Minibinder design against ribosome-binding factor A

The target was ribosome-binding factor A from Chloroflexota, a bacterial protein that helps the small ribosomal subunit mature. All structures and binding outcomes here were predicted by computer, and none was measured.

Target sequence: MSKIRQERTAEQIQFILSELFLREVSDPRLIGITVTQVLIDRELQHANIYVNALGDEEREEEVMAGLASATGFLRGQIAQRLDLRSAPVVRFHWDPRLRYAEEVNDLLDSLEIPPATDDAPPADVVDAAGE

Starting binder: SAAEEALRLIRILRRAGNSALAGAKQTLANPNATDEDREIARRVERRVRRKQRQYGRYGLENPESEEARRELEEALRRMREYPEEMREILRRLR

A model of the two together, with the target as the first chain:
Amino acid sequence: MSKIRQERTAEQIQFILSELFLREVSDPRLIGITVTQVLIDRELQHANIYVNALGDEEREEEVMAGLASATGFLRGQIAQRLDLRSAPVVRFHWDPRLRYAEEVNDLLDSLEIPPATDDAPPADVVDAAGE
Amino acid sequence: SAAEEALRLIRILRRAGNSALAGAKQTLANPNATDEDREIARRVERRVRRKQRQYGRYGLENPESEEARRELEEALRRMREYPEEMREILRRLR
């Protein structure tokens, strides 16, 4: 198995799951979640799927419970859409990197350094920056 | 480098926000959505917009742009005497 095939399959799974959560979500515990990363082994037998609710750490338990309930359905949809006779075993993980990204951003705000002036996008949209 | 890692993390945050917003909007447009579903979707929408305002402060609304890279590198250059301070502040915040 080449690394290219492994990576391509992971990207396909990420796309499939993102479409399923976007269009097929009926469980309120799963509204607004995002697939942030998929890692699959070389044999395409085990997929580790990372999710988050945009850093809303209070939703972690409810999201993970909803994913546990949906695992069989989601595995079947992956197999069907990839035209596989045997879907990879899927395991869901809460992605901690969104919390870290927010903490870095908050740190930059807290250091009281002047933001870069008036590039094309506004540096701070909290004030009335023309909206 | 520290700037590249911060941009990678902010790209993850931006993509997650865009995806969550799309999902919330689809729930709000779905005639079969319950009132509970709609309330959750509106909460997601508000959180996403708040987060997008937060990371827009340093021009990081589009972290793939060369402008965002230059802006973050400039901010870190202004702080070059404080890389340990950044790690210390992160440690104290948690």

The site spanned the target's helical stretch from Arg97 to Glu112, which mixes hydrophobic and acidic side chains, and a neighbouring surface formed by Leu22, Pro28, Ile31, Gly32, Thr34, Leu54 and Asp56. The binder had 94 residues in four helices. Each round made replacements in the parent sequence, meaning the best design up to that point, and was compared with it.

Round 1. Leucine was put in place of Tyr58 in binder helix 2. The tyrosine had rested against target Leu108 and Asp109 and hydrogen-bonded to the Leu108 backbone. The variant ranked better and became the parent sequence. Leu58 gave up the hydrogen bond but kept both neighbours and reached target Asn105, as did binder Gln54. A compact aliphatic side chain probably fitted this part of the target helix more closely than the ring.

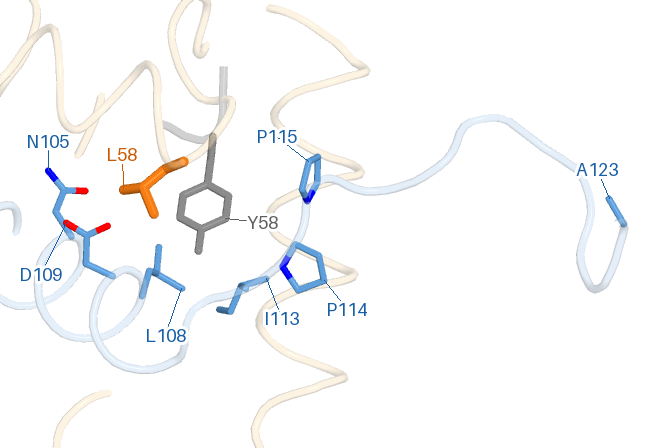
Leucine in place of Tyr58 near target Asn105, Leu108 and Asp109, with the old side chain gray, the new one orange and target residues blue. Dashes in these pictures mark polar contacts in a single prediction; the text counts only contacts that most of the models share.

Round 2. Binder helix 1 received arginine in place of Leu13 and glutamine in place of Ala16. The leucine had contacted target Leu54, Leu98, Ala101 and Glu102, while the alanine only grazed the surface around Thr34. The pair was predicted to be deleterious and was dropped. Both new residues hydrogen-bonded to target Asn52, and Arg13 formed salt bridges with Asp56 and Glu102. However, the binder shifted, and its Leu9 lost target Tyr100 and Ala101. The added bulk may have displaced helix 1, though neither replacement could be blamed individually.

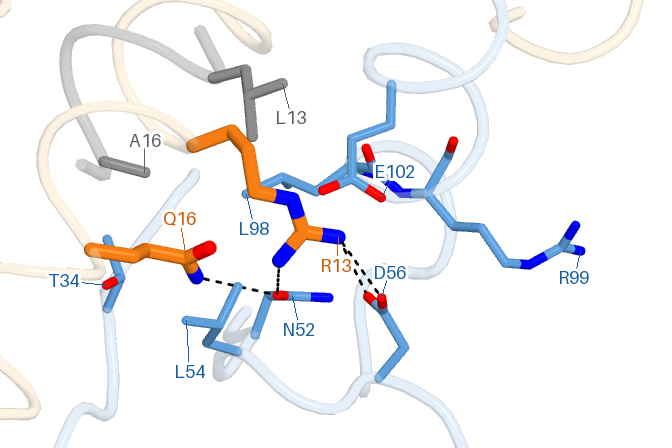
Arginine in place of Leu13 and glutamine in place of Ala16, with target Thr34, Asn52, Asp56, Leu98 and Glu102.

Round 3. Glutamate went in place of Val44, a helix 2 residue lying against target Gly32. The variant ranked far worse, and the complex could no longer be modelled reliably. Glycine lets a hydrophobic side chain approach the backbone closely, so a carboxylate here probably faced burial without a partner, near the like charge of target Asp56.

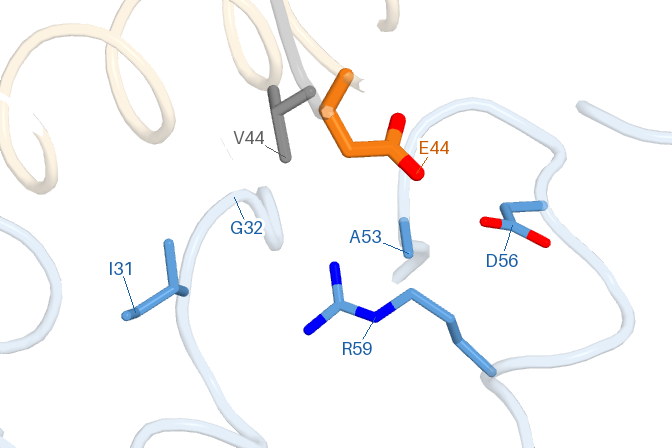
Glutamate in place of Val44, overlaid on the parent's pose, with target Ile31, Gly32 and Asp56.

Round 4. Leucine was tried in place of Arg47 in helix 2. The arginine had hydrogen-bonded to the backbone of target Leu54 and Gly55, touched Asp56 and formed a salt bridge with Glu102. The design was expected to be a much weaker binder, and no dependable binding arrangement emerged. Leucine can supply neither charge nor side-chain hydrogen bonds, which this acidic spot apparently needed.

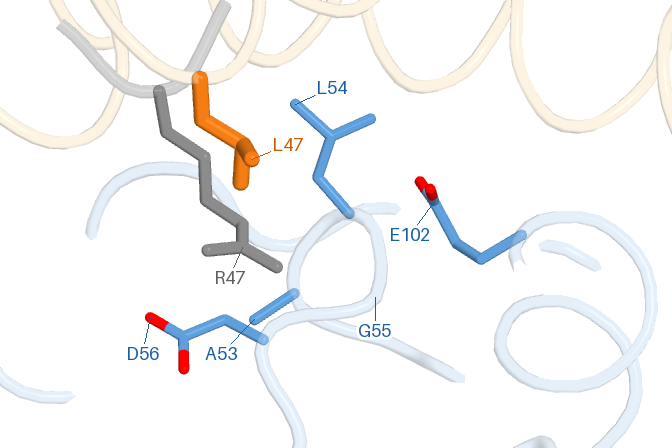
Leucine in place of Arg47, with target Leu54, Gly55, Asp56 and Glu102.

Round 5. Serine was put in place of Leu13, whose helix 1 side chain sat among target Leu54, Leu98, Ala101 and Glu102. The modelled interface improved, and the serine was carried forward. Ser13 itself made only faint contact, but binder Tyr55 settled against target Asn105 and binder Gln26 hydrogen-bonded to the backbone of target Leu22, while some hydrophobic contacts elsewhere were lost. A small residue may have relieved crowding, which would also fit the result with arginine in round 2.

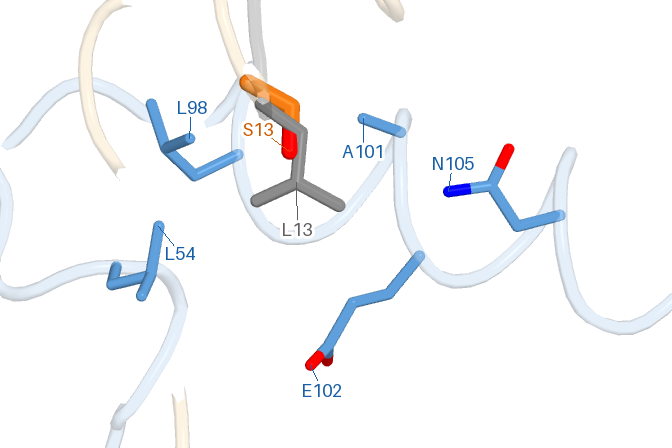
Serine in place of Leu13, with target Leu54, Leu98, Ala101 and Glu102.

Round 6. Valine went in place of Leu9 in helix 1, which had leaned on target Arg97, Tyr100 and Ala101. The variant came out behind in the prediction. Val9 retained only Ala101, suggesting that leucine's extra length was needed to span this patch.

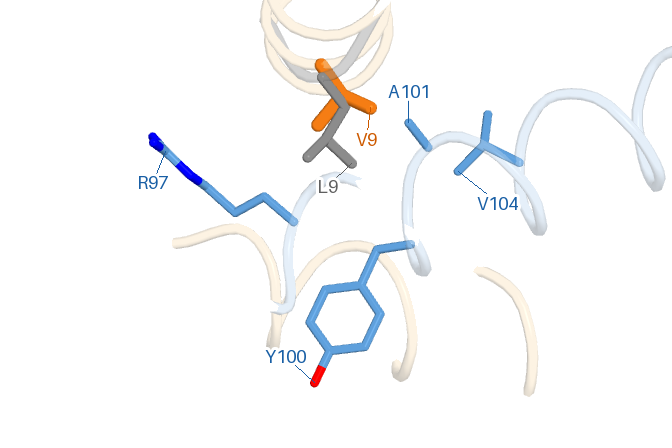
Valine in place of Leu9, with target Arg97, Tyr100 and Ala101.

Round 7. Histidine was put in place of Arg57, the helix 2 residue that formed a salt bridge with target Asp109. The replacement was predicted to be strongly deleterious. His57 hardly reached Asp109, and binder Tyr55 lost its hydrogen bond to target Asn105. Being shorter and mostly uncharged, histidine was probably a poor partner for the aspartate.

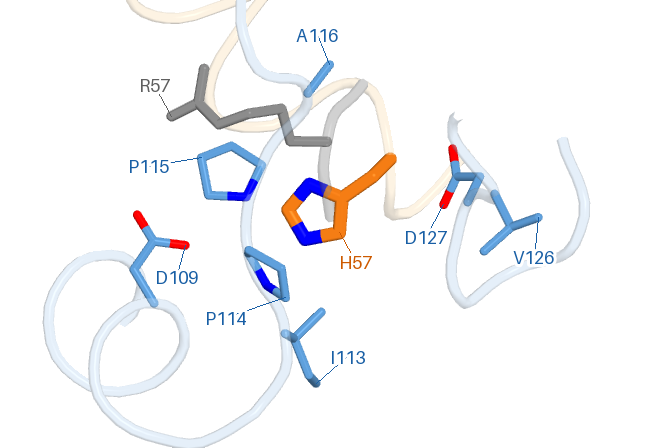
Histidine in place of Arg57, with target Asp109 and Pro115.

Round 8. This round combined threonine in place of Ala20, which lay in helix 1 against target Gly32, with leucine in place of Arg57, the partner of target Asp109. The variant ranked far worse, and its position on the target was uncertain. Losing the salt bridge could have been enough, judging by round 7. Threonine might also have crowded Gly32, but it was not tested alone.

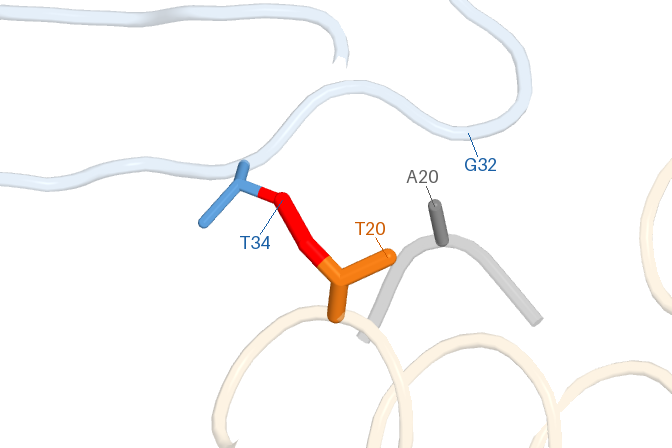
Threonine in place of Ala20, with target Gly32 and Thr34.

Round 9. Glycine was tried in place of Gln54 in binder helix 2, where the glutamine touched target Asn105. The modelled interface deteriorated sharply. Gly54 made almost no contact, and the adjacent binder Tyr55 also lost its hold on Asn105. Besides removing a polar side chain, glycine may have loosened the helix at this point.

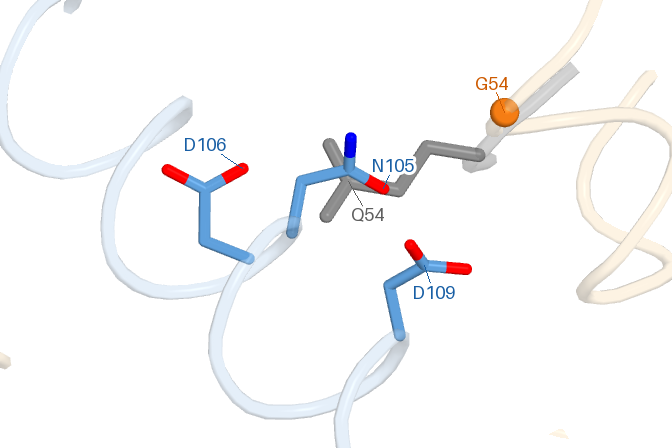
Glycine in place of Gln54, with target Asn105, Asp106 and Asp109.

Round 10. Valine went in place of Ile12, a helix 1 residue resting on target Arg97. The replacement was predicted to be neutral, and the parent sequence stayed as it was. Val12 kept that contact, so isoleucine's additional carbon seemed to contribute little.

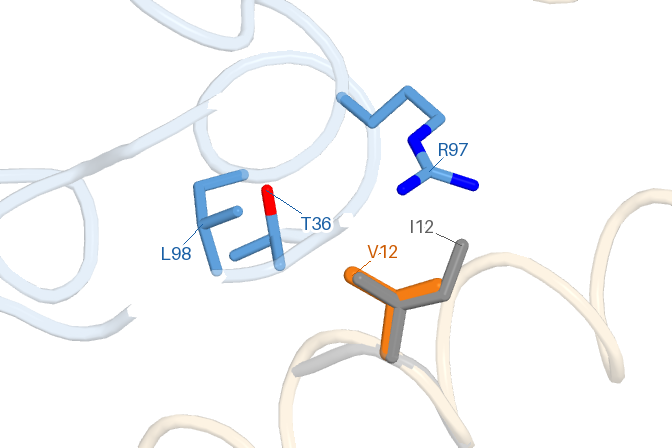
Valine in place of Ile12, with target Thr36, Arg97 and Leu98.

Round 11. Helix 2 received leucine in place of Ala41, which just brushed target Ile31, and methionine in place of Arg50, which had no consistent partner. The variant ranked about level with the parent sequence and was not kept. Leu41 made fuller contact with Ile31, and Met50 remained unengaged. Binder Ala16 and Ser19 lost touch with target Thr34, perhaps cancelling any gain.

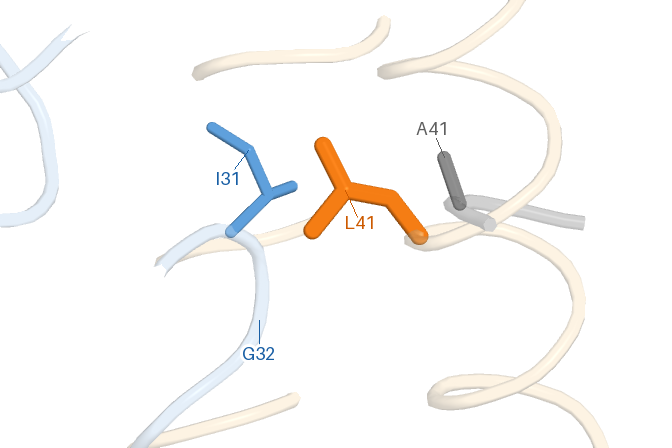
Leucine in place of Ala41, with target Ile31 and Gly32.

Round 12. Glutamate was put in place of both Tyr55 in helix 2 and Met79 in helix 3. The tyrosine had lain against target Asn105 and hydrogen-bonded to it, and the methionine had contacted Leu107, Leu108 and Leu111. The design came out far behind in the prediction. Neither glutamate found a lasting partner. Negative charges were probably ill suited to leucines on an already acidic helix, though the two effects could not be separated.

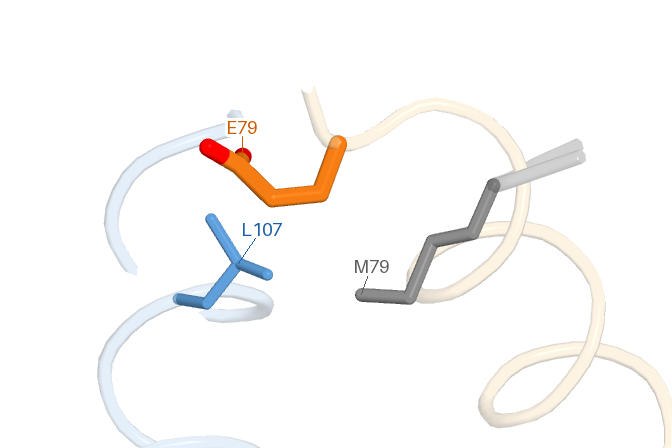
Glutamate in place of Met79 near target Leu107, with the parent binder overlaid on the variant's pose.

Round 13. Tyrosine went in place of Leu93 in helix 4, which touched target Tyr100. The predicted binding was essentially unchanged, and the leucine stayed. Tyr93 kept Tyr100 and added Arg97, while binder Ile89 exchanged target Leu107 for Tyr100. This edge of the interface appeared to accept either side chain.

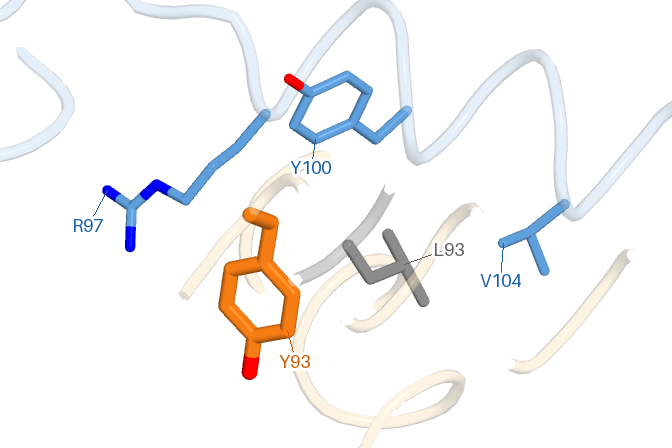
Tyrosine in place of Leu93, with target Arg97, Tyr100 and Val104.

Round 14. Isoleucine in place of Ala16 in helix 1 was paired with valine in place of Ile89 in helix 4. The alanine had sat against target Thr34, and the isoleucine against Val104 and Leu107. The variant was expected to be a far weaker binder and could not be placed on the target with confidence. Crowding at position 16 would agree with round 2, but shortening residue 89 may also have mattered.

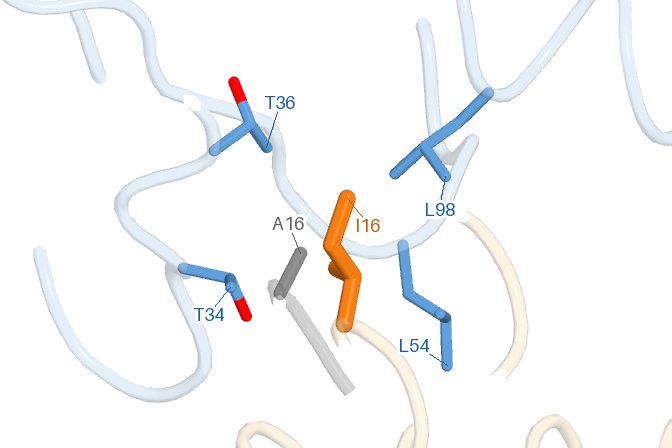
Isoleucine in place of Ala16, with target Thr34, Thr36, Leu54 and Leu98.

Round 15. Phenylalanine was tried in place of Leu60, a binder loop residue in marginal contact with target Leu108. It ranked worse. Phe60 did press against Leu108, but binder Ile40 lost target Pro28 and binder Lys51 lost target Leu54. The ring may have gained its contact by tilting helix 2 away from the rest of the site.

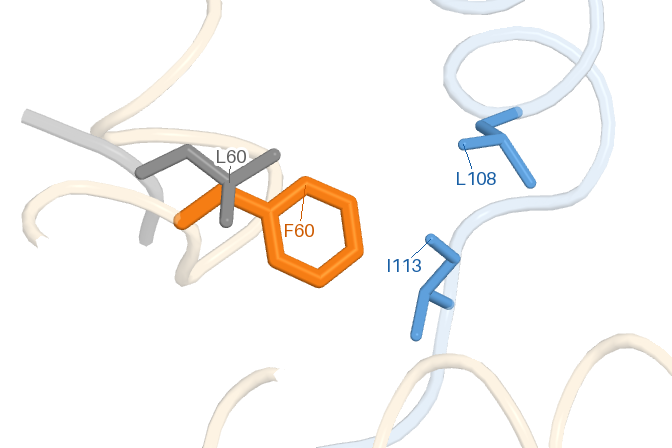
Phenylalanine in place of Leu60, with target Leu108 and Ile113.

Round 16. Leucine went in place of Ala6 in helix 1, which scarcely reached target Val104, and aspartate in place of Arg50 in helix 2, which had no stable target contact. The pair was predicted to be beneficial, and both entered the parent sequence. Leu6 made hydrophobic contact with Val104, and binder Ile89 moved from target Leu107 to Tyr100, while Asp50 remained without a partner. Filling the gap beside Val104 was a plausible explanation, but neither replacement was tested alone.

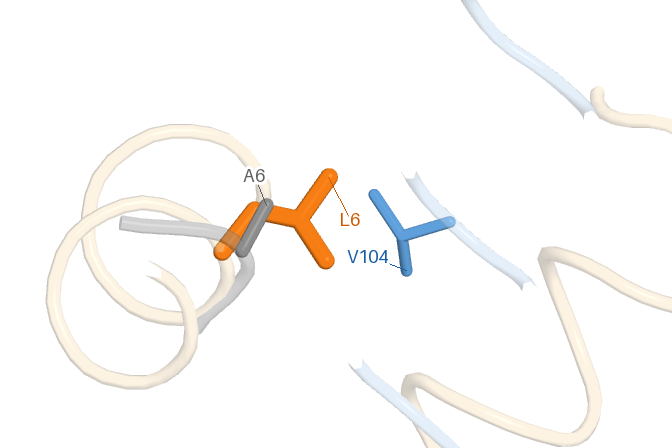
Leucine in place of Ala6, with target Val104.

Round 17. Glutamate was put in place of binder Gln54, which now lay against target Asn105 and Asp109 and hydrogen-bonded to Asp106 and Asp109. The modelled interface deteriorated greatly. Glu54 lost those bonds and brought its negative charge close to Asp106, and binder Tyr55 lost its hydrogen bond to Asn105. Together with round 9, this suggested that the position needed a side chain able to donate hydrogen bonds.

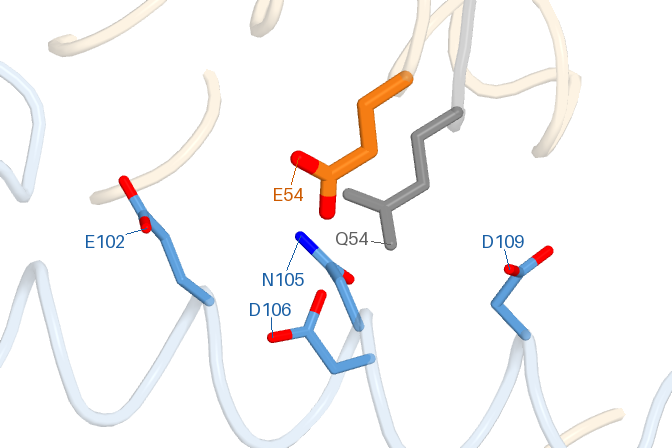
Glutamate in place of Gln54, with target Asn105, Asp106 and Asp109.

The best design was the one from round 16, which differed from the start by Leu6, Ser13, Asp50 and Leu58. It ranked far better than the starting binder, and its interface was predicted with confidence.

Final binder: SAAEELLRLIRISRRAGNSALAGAKQTLANPNATDEDREIARRVERRVRDKQRQYGRLGLENPESEEARRELEEALRRMREYPEEMREILRRLR

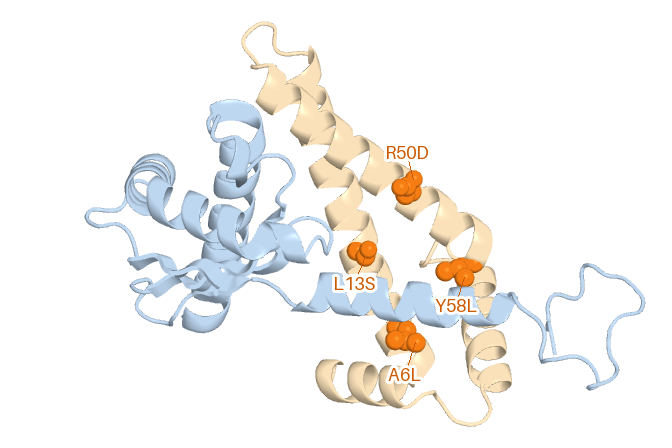
The final complex, with the target pale blue, the binder pale orange and the side chains that differ from the start as orange spheres.

The predictions favored a binder that met the target's acidic residues with positive charges and hydrogen-bond donors from helix 2. Binder Arg47 served target Glu102 and the backbone of Leu54 and Gly55, Arg57 paired with Asp109, and Gln54 bonded to Asp106 and Asp109. Binder Lys51, which was never varied, and Tyr55, varied only in a pair, also engaged target Glu102 and Asn105, respectively.

Hydrophobic side chains of suitable size were favored around these polar contacts: binder Val44 against target Gly32, Leu9 across Arg97, Tyr100 and Ala101, and Leu58 beside Leu108. Paired replacements gave less certain support to binder Leu6 and Ile89 at target Val104, and to Met79 near Leu111. A small residue was preferred at binder position 13, and possibly at 16 and 20, while positions 12 and 93 tolerated the replacements tried.

The predictions argued against glutamate at binder positions 44 and 54, glycine at 54, removing either Arg47 or Arg57, and shortening Leu9. They also disfavored added bulk that won a local contact at the expense of others, as phenylalanine did at position 60.